Designing a small binder for a bleomycin resistance protein

This site poses a problem of mixed chemistry. Its aromatic and aliphatic side chains offer surface to bury, but they lie among charged and polar groups that need either water or a partner. The target is the bleomycin resistance protein of an unclassified Curtobacterium, and the binder is a 67-residue helical miniprotein. Every structure and binding verdict here comes from computation rather than experiment.

Target sequence: MTSFLDGATAGRYRAEDTVRTAPGGPVSDDEPKLDDVARQRVVPILRVFDHELAQRFYCDHLGFTWQWEHRFEPDLPVYAQVVRDGAVLHLSEHHGDATPGGAVMIVVPDVQALHDDLIAQHHPNSRPGLSDDAWGRTMTVTDPFGNRLVFWQRS

Starting binder: NDASEEEREELRRLYDEFLRIGKEKLLENFSEDAFERFGEFQIAADAAYESGNPEQLREVIEELRRQ

Structure prediction before any mutation:
Amino acid sequence: MTSFLDGATAGRYRAEDTVRTAPGGPVSDDEPKLDDVARQRVVPILRVFDHELAQRFYCDHLGFTWQWEHRFEPDLPVYAQVVRDGAVLHLSEHHGDATPGGAVMIVVPDVQALHDDLIAQHHPNSRPGLSDDAWGRTMTVTDPFGNRLVFWQRS
Amino acid sequence: NDASEEEREELRRLYDEFLRIGKEKLLENFSEDAFERFGEFQIAADAAYESGNPEQLREVIEELRRQ
């Protein structure tokens, strides 16, 4: 199947579909987090080509929580929801769900604190820069798949 | 591109191999500098894939392996 979205809109989730709350962790019946999704009017879908790299970047490095993932079969592409401080993203290994190299802007209350947390992780070749302008302060990071995340502290 | 079905199948296998090697290297060096370098390889791999030229894609893979 080339698209999670085509399967979902056709109403064709089947009992054998696999849904997990976290890779390698306990499976939870409490998926997805409705309050987070209901509050965010737009959920960006970003293309990833490998869910292990995505987990390492989004979860281990940036502090997102891998809330749930879906596969039509155990060896098929992953579609996942990740969340950080109420910002919800979908990550898809499905070729048909998104074009590679997407970009999102994520409003955060304190971009300096996020920057300091990333620096404290002791990544020897990563020093994300802060940029100031009339609309606020931003920090841009690039994921392993060419997607750009712009964390934005407004005025 | 006028690539035969046999060449298209070979291109798909090579592109999957390219991504697999890239994943291994990015896991070994998980940094934005490595992501940018891999991005340069990905541009070359995509160009080879779109041209329908398996030899060009094999060359990209060989150079990636040497990194």

Each mutant is made from, and compared with, the best binder so far, called the working design. Substitutions are always in the binder.

1. The binder's Leu19 rests on target Phe49 and its Leu27 on Leu53, while its Phe30 lies against Arg56, Phe57, His123 and Pro144. If Leu19Asp, Leu27Met and Phe30Leu were the only differences, would predicted binding stay the same? No, it would fall sharply, leaving no reliable pose. A charge beside Phe49 and the loss of a ring are both plausible causes.

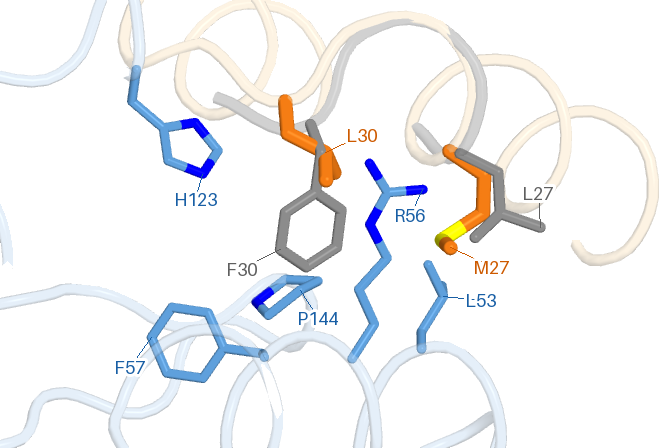
Phe30Leu and Leu27Met are overlaid on the earlier pose near target Leu53, Arg56 and Phe57, with old side chains gray, new ones orange and target residues blue. The close-ups each come from a single predicted structure, whose polar contacts are dashed; the description keeps to bonds found in a majority of the models.

2. Binder Glu5 has no steady contact, and Glu32 hydrogen-bonds to the backbone of target Thr142. Do Glu5Ala and Glu32Gln improve the fit? Yes, predicted binding improves, and this becomes the working design. Gln32 keeps the hydrogen bond and packs against target Ser126 and Thr142, although binder Phe30 leaves His123. A neutral amide may be easier to bury than a carboxylate, but a contribution from Ala5, which stays off the target, is not excluded.

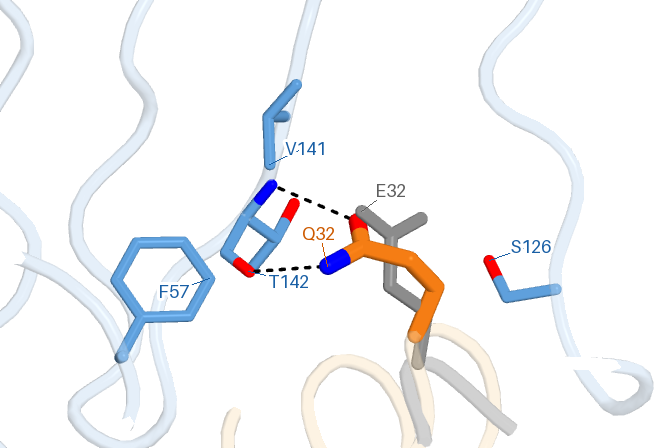
Glu32Gln is shown with target Ser126, Val141 and Thr142.

3. Binder Leu26 now touches target Leu53 and Pro144, Phe30 touches those two plus Arg56 and Phe57, and Glu36 meets Thr142. Do Leu26Lys, Phe30Asn and Glu36Lys help or harm? They greatly harm predicted binding, and no convincing complex forms. Polar groups probably make poor covers for this largely hydrophobic patch.

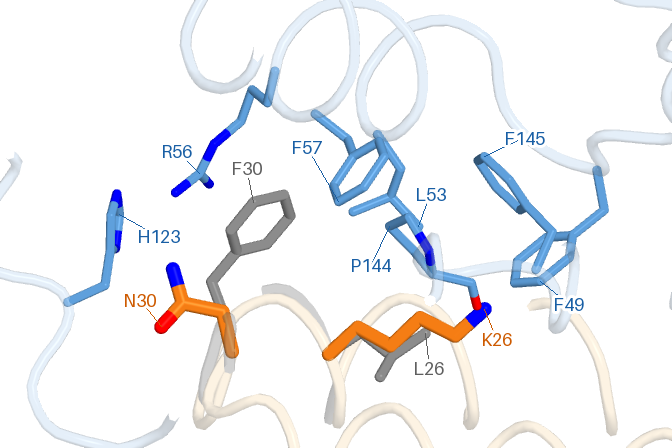
Phe30Asn and Leu26Lys are overlaid on the earlier pose near target Leu53, Phe57 and Pro144.

4. Binder Lys23 forms salt bridges with target Asp50 and Glu52 and packs on Leu53, near Phe30's patch. Would Lys23Glu with Phe30Trp leave predicted binding unchanged? No, it would drop steeply, with no dependable pose. Glutamate would face two like charges, and tryptophan may be too bulky.

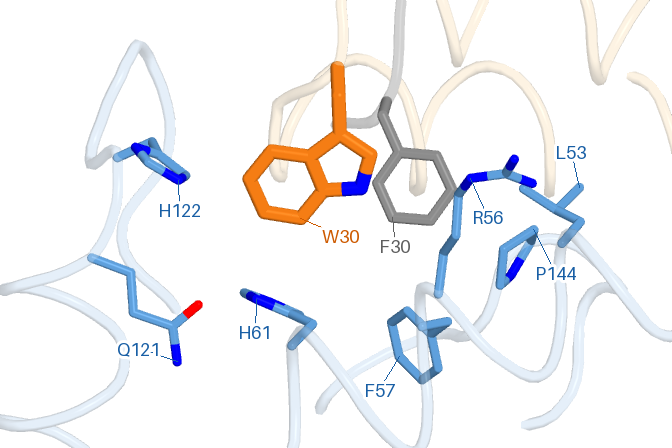
Phe30Trp is shown with target Leu53, Arg56, Phe57 and Pro144.

5. Binder Phe35 sits on target Phe57, Thr142, Asp143 and Pro144, Gln42 hydrogen-bonds to the Phe145 backbone, and Asp2 has no steady partner. Do Asp2Asn, Phe35Ala and Gln42Leu improve complementarity? No, predicted binding worsens. Ala35 reaches only Phe57 and Pro144, and Leu42 trades the hydrogen bond for packing on Phe49 and Phe145. The new packing apparently does not repay these losses.

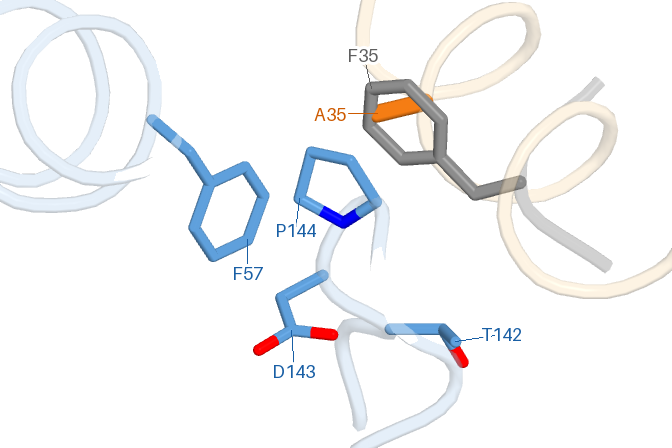
Phe35Ala is shown with target Phe57, Thr142, Asp143 and Pro144.

6. Binder Leu19, Leu26 and Phe30 together cover target Phe49, Leu53, Arg56, Phe57 and Pro144. Are Leu19Val, Leu26Val and Phe30Leu a help or a hindrance? A hindrance, as computed binding weakens. The pose shifts: Val19 keeps Phe49, Val26 keeps only Leu53, and Leu30 moves to His123 and Pro124. Binder Tyr15 gains a hydrogen bond to target Arg47, but the smaller side chains seem unable to hold the original seat.

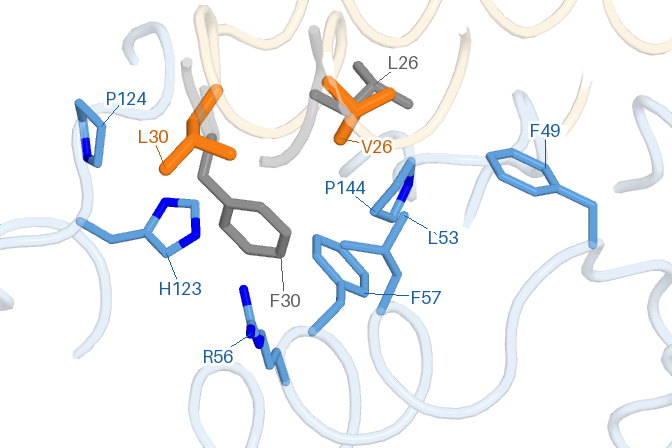
Phe30Leu and Leu26Val are shown with target Leu53, Phe57, His123 and Pro124.

7. Binder Phe35 contacts target Phe57 and the Thr142 to Pro144 stretch, and Gln42 bonds to the Phe145 backbone. Would predicted binding be the same with Phe35Tyr and Gln42Glu? No, it would be far weaker, and the binder finds no trustworthy position. The added hydroxyl may lack room, or glutamate may fail to replace an amide that can donate hydrogen bonds.

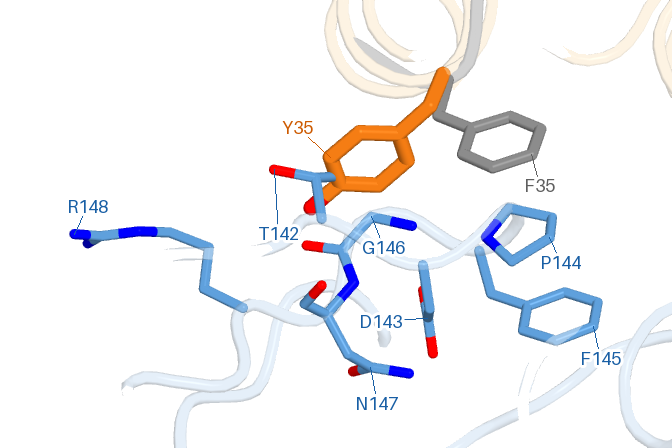
Phe35Tyr is overlaid on the earlier pose beside target Thr142, Asp143 and Pro144.

8. Binder Leu26 packs on target Leu53 and Pro144, Ser31 touches Asn125, and Asp33 grazes Asn125 and Ser126. Do Leu26Glu, Ser31Thr and Asp33Gln improve the interface? No, predicted binding is about the same, and the working design stays. Glu26 retains Pro144, Thr31 moves to Ser126, and Gln33 has no steady contact. These positions may be exposed enough to tolerate polar changes.

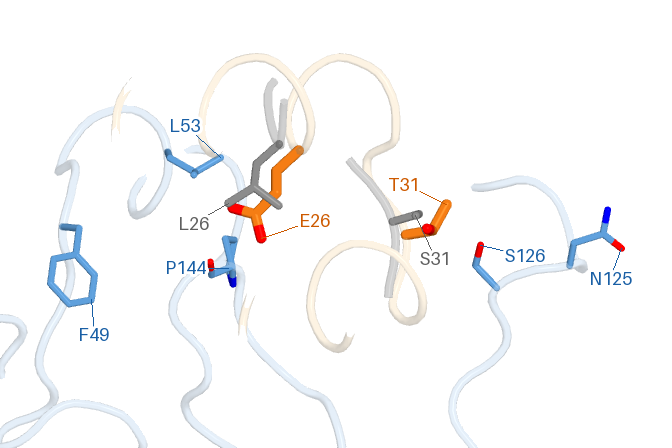
Leu26Glu and Ser31Thr are shown with target Leu53, Asn125, Ser126 and Pro144.

9. Binder Asp33 only brushes the target, whereas Phe35 packs around target Pro144 and Gln42 bonds to the Phe145 backbone. Do Asp33Ile, Phe35Met and Gln42Leu help or harm? They do great harm in the prediction, which yields no credible pose. Flexible methionine may be a poor stand-in for a flat ring, though the three changes cannot be separated.

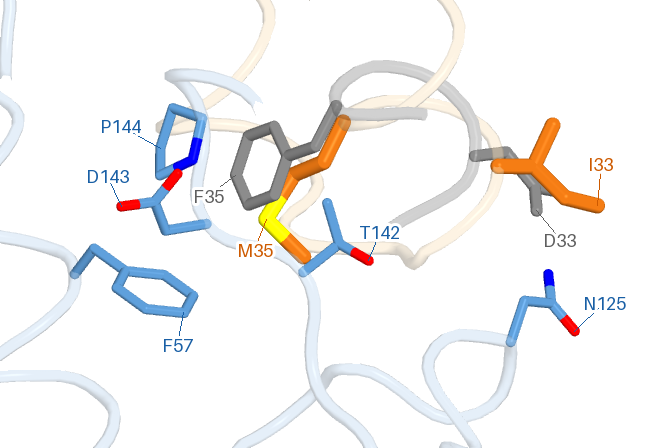
Phe35Met and Asp33Ile are shown with target Phe57, Asn125 and Pro144.

10. Binder Lys23 pairs with target Asp50 and Glu52, and Leu27 leans on Leu53. With only Lys23Asn and Leu27Phe, would predicted binding hold steady? No, it would decrease greatly, with no settled complex. Short, neutral asparagine cannot make the salt bridges, and the larger ring at 27 may add to the trouble.

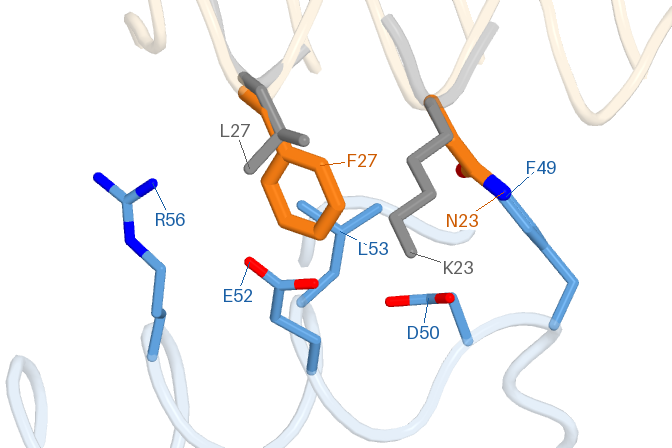
Lys23Asn and Leu27Phe are overlaid on the earlier pose near target Asp50, Glu52 and Leu53.

11. Binder Leu19 lies on target Phe49, and Phe30 on Leu53, Arg56, Phe57 and Pro144. Do Leu19Ile and Phe30Leu make a better match? No, predicted binding is far worse, and the pose is uncertain. Both substitutions stay hydrophobic, so shape probably matters as well as oiliness.

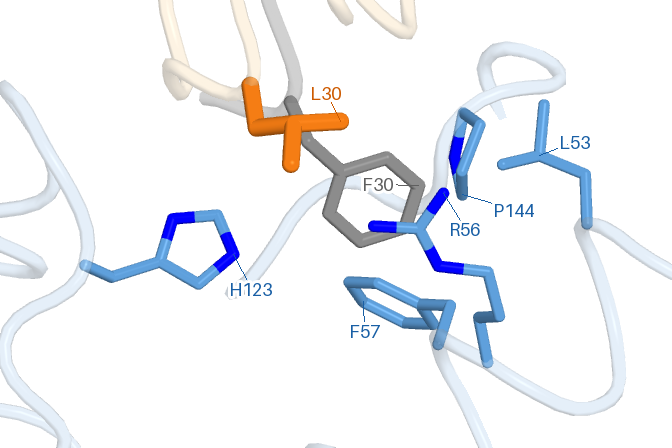
Phe30Leu is shown with target Leu53, Arg56, Phe57 and Pro144.

12. Binder Phe35 spans target Phe57 and Thr142 to Pro144, while Gln42 holds the Phe145 backbone. Without Asp2Asn, do Phe35Ala and Gln42Leu help or harm? They harm predicted binding severely. Ala35 keeps only Pro144, a loss that Leu42's packing on Phe49, Pro100 and Phe145 apparently cannot offset. The contacts do not clearly explain why the drop exceeds that of mutant 5.

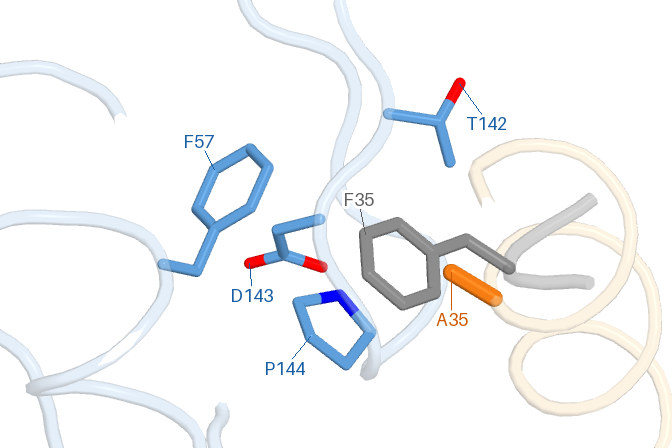
Phe35Ala is shown with target Phe57, Thr142, Asp143 and Pro144.

13. Binder Leu26, Phe30 and Phe35 all meet target Pro144, and both rings touch Phe57. Would Leu26Met, Phe30Val and Phe35Ile preserve predicted binding? No, it would decline sharply, leaving no reliable placement. Two smaller, branched side chains likely cannot fill the space of two rings.

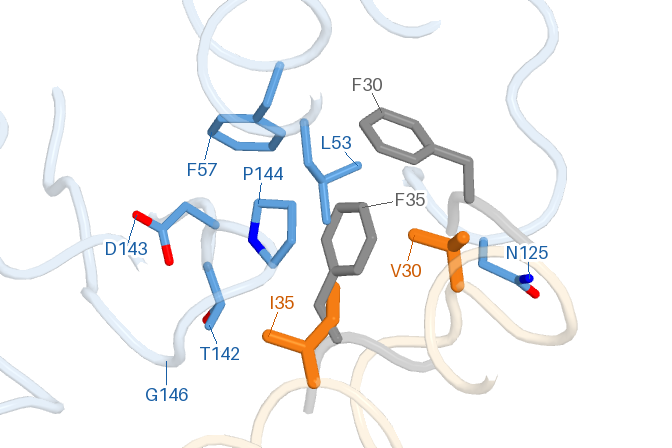
Phe35Ile and Phe30Val are shown with target Leu53, Phe57 and Pro144.

14. Binder Leu26 and Leu27 share target Leu53, with Leu26 also on Pro144, and Phe38 rests on Phe49. Do Leu26Tyr, Leu27Phe and Phe38Arg improve the fit? No, predicted binding worsens greatly. Phe27 reaches Glu52, Leu53 and Arg56, but Tyr26 has no steady contact and Arg38 merely skims Phe49 and Pro144. Binder Lys23 also loses Leu53, and Phe30 loses Pro144, suggesting that the central packing is disturbed.

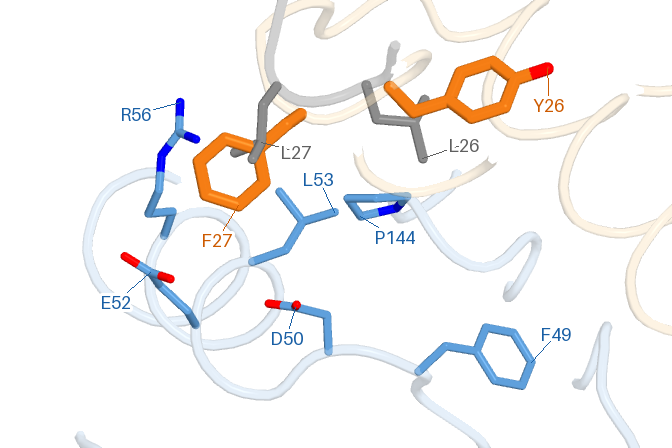
Leu27Phe and Leu26Tyr are shown with target Glu52, Leu53, Arg56 and Pro144.

15. Neither Asp16 nor Gly22, in the binder's first helix, steadily touches the target. Do Asp16Tyr and Gly22Asn help or harm? They help greatly in the prediction, and this mutant becomes the working design. Neither new residue makes steady contact, but binder Asp46 gains a salt bridge to target Arg47 and packs on Phe49, while Leu19, Phe30 and Phe35 each lose a contact. The benefit is presumably indirect, perhaps from a firmer helix or an adjusted seating.

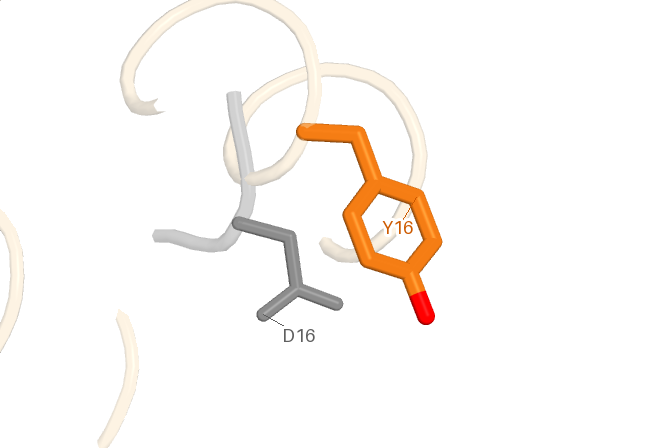
Asp16Tyr is shown with no target residue close enough to draw.

16. Binder Phe38 now grazes target Pro144, Phe41 has no steady contact, and Gln42 packs on Phe49. If Phe38Tyr, Phe41Leu and Gln42Phe were the only differences, would predicted binding remain the same? No, it would increase, and all three are kept. Tyr38 and Leu41 make no steady contact, while Phe42 nestles among target Arg47, Phe49, Pro100 and Phe145. Binder Leu19 and Asn22 also pick up Phe49, and Tyr15 hydrogen-bonds to Arg47. The new ring is the likeliest contributor, though it is not tested alone.

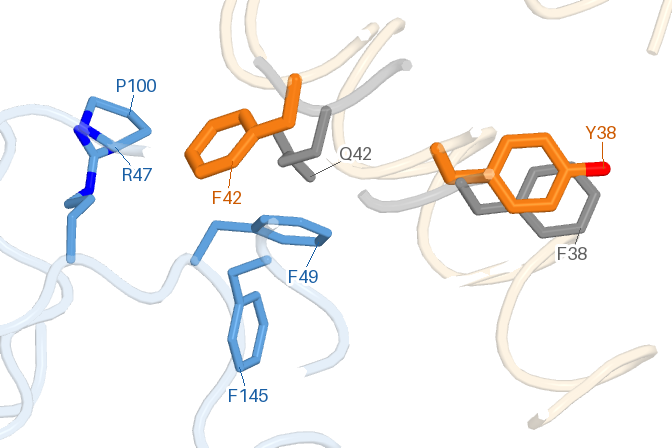
Gln42Phe and Phe38Tyr are shown with target Arg47, Phe49, Pro100 and Phe145.

Mutant 16 is the best design overall, with a confidently modelled interface and far better predicted binding than the start. It carries Glu5Ala, Asp16Tyr, Gly22Asn, Glu32Gln, Phe38Tyr, Phe41Leu and Gln42Phe.

Final binder: NDASAEEREELRRLYYEFLRINKEKLLENFSQDAFERYGELFIAADAAYESGNPEQLREVIEELRRQ

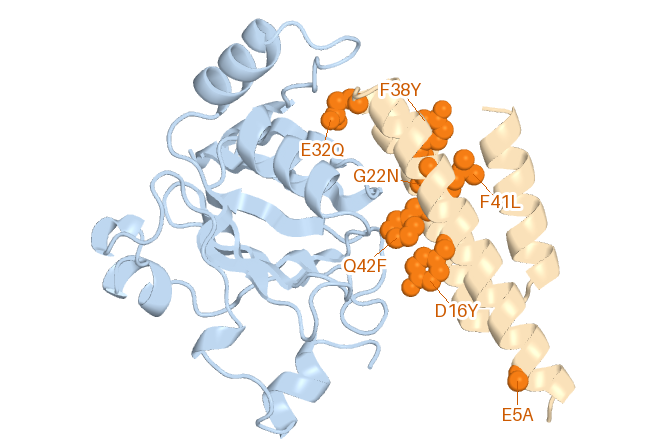
The final complex shows the target in pale blue and the binder in pale orange, with side chains changed from the start as orange spheres.

The predictions favor phenylalanines at binder positions 30 and 35, covering target Phe57 and Pro144, and a lysine at 23 facing Asp50 and Glu52. Every mutant that replaces one of these fares worse, although each also carries other substitutions. Around this core they favor leucines at 19 and 27 against target Phe49 and Leu53, while position 26 keeps leucine but tolerates glutamate in one combination. The best design adds a neutral amide at 32 for the Thr142 backbone and an aromatic ring at 42 against Phe49, Pro100 and Phe145, with binder Tyr15 and Asp46 engaging target Arg47. It also retains Tyr16 and Asn22, a pair whose benefit appears indirect. The predictions argue against shrinking, enlarging or adding polarity to the rings at 30 and 35, and against removing the positive charge at 23.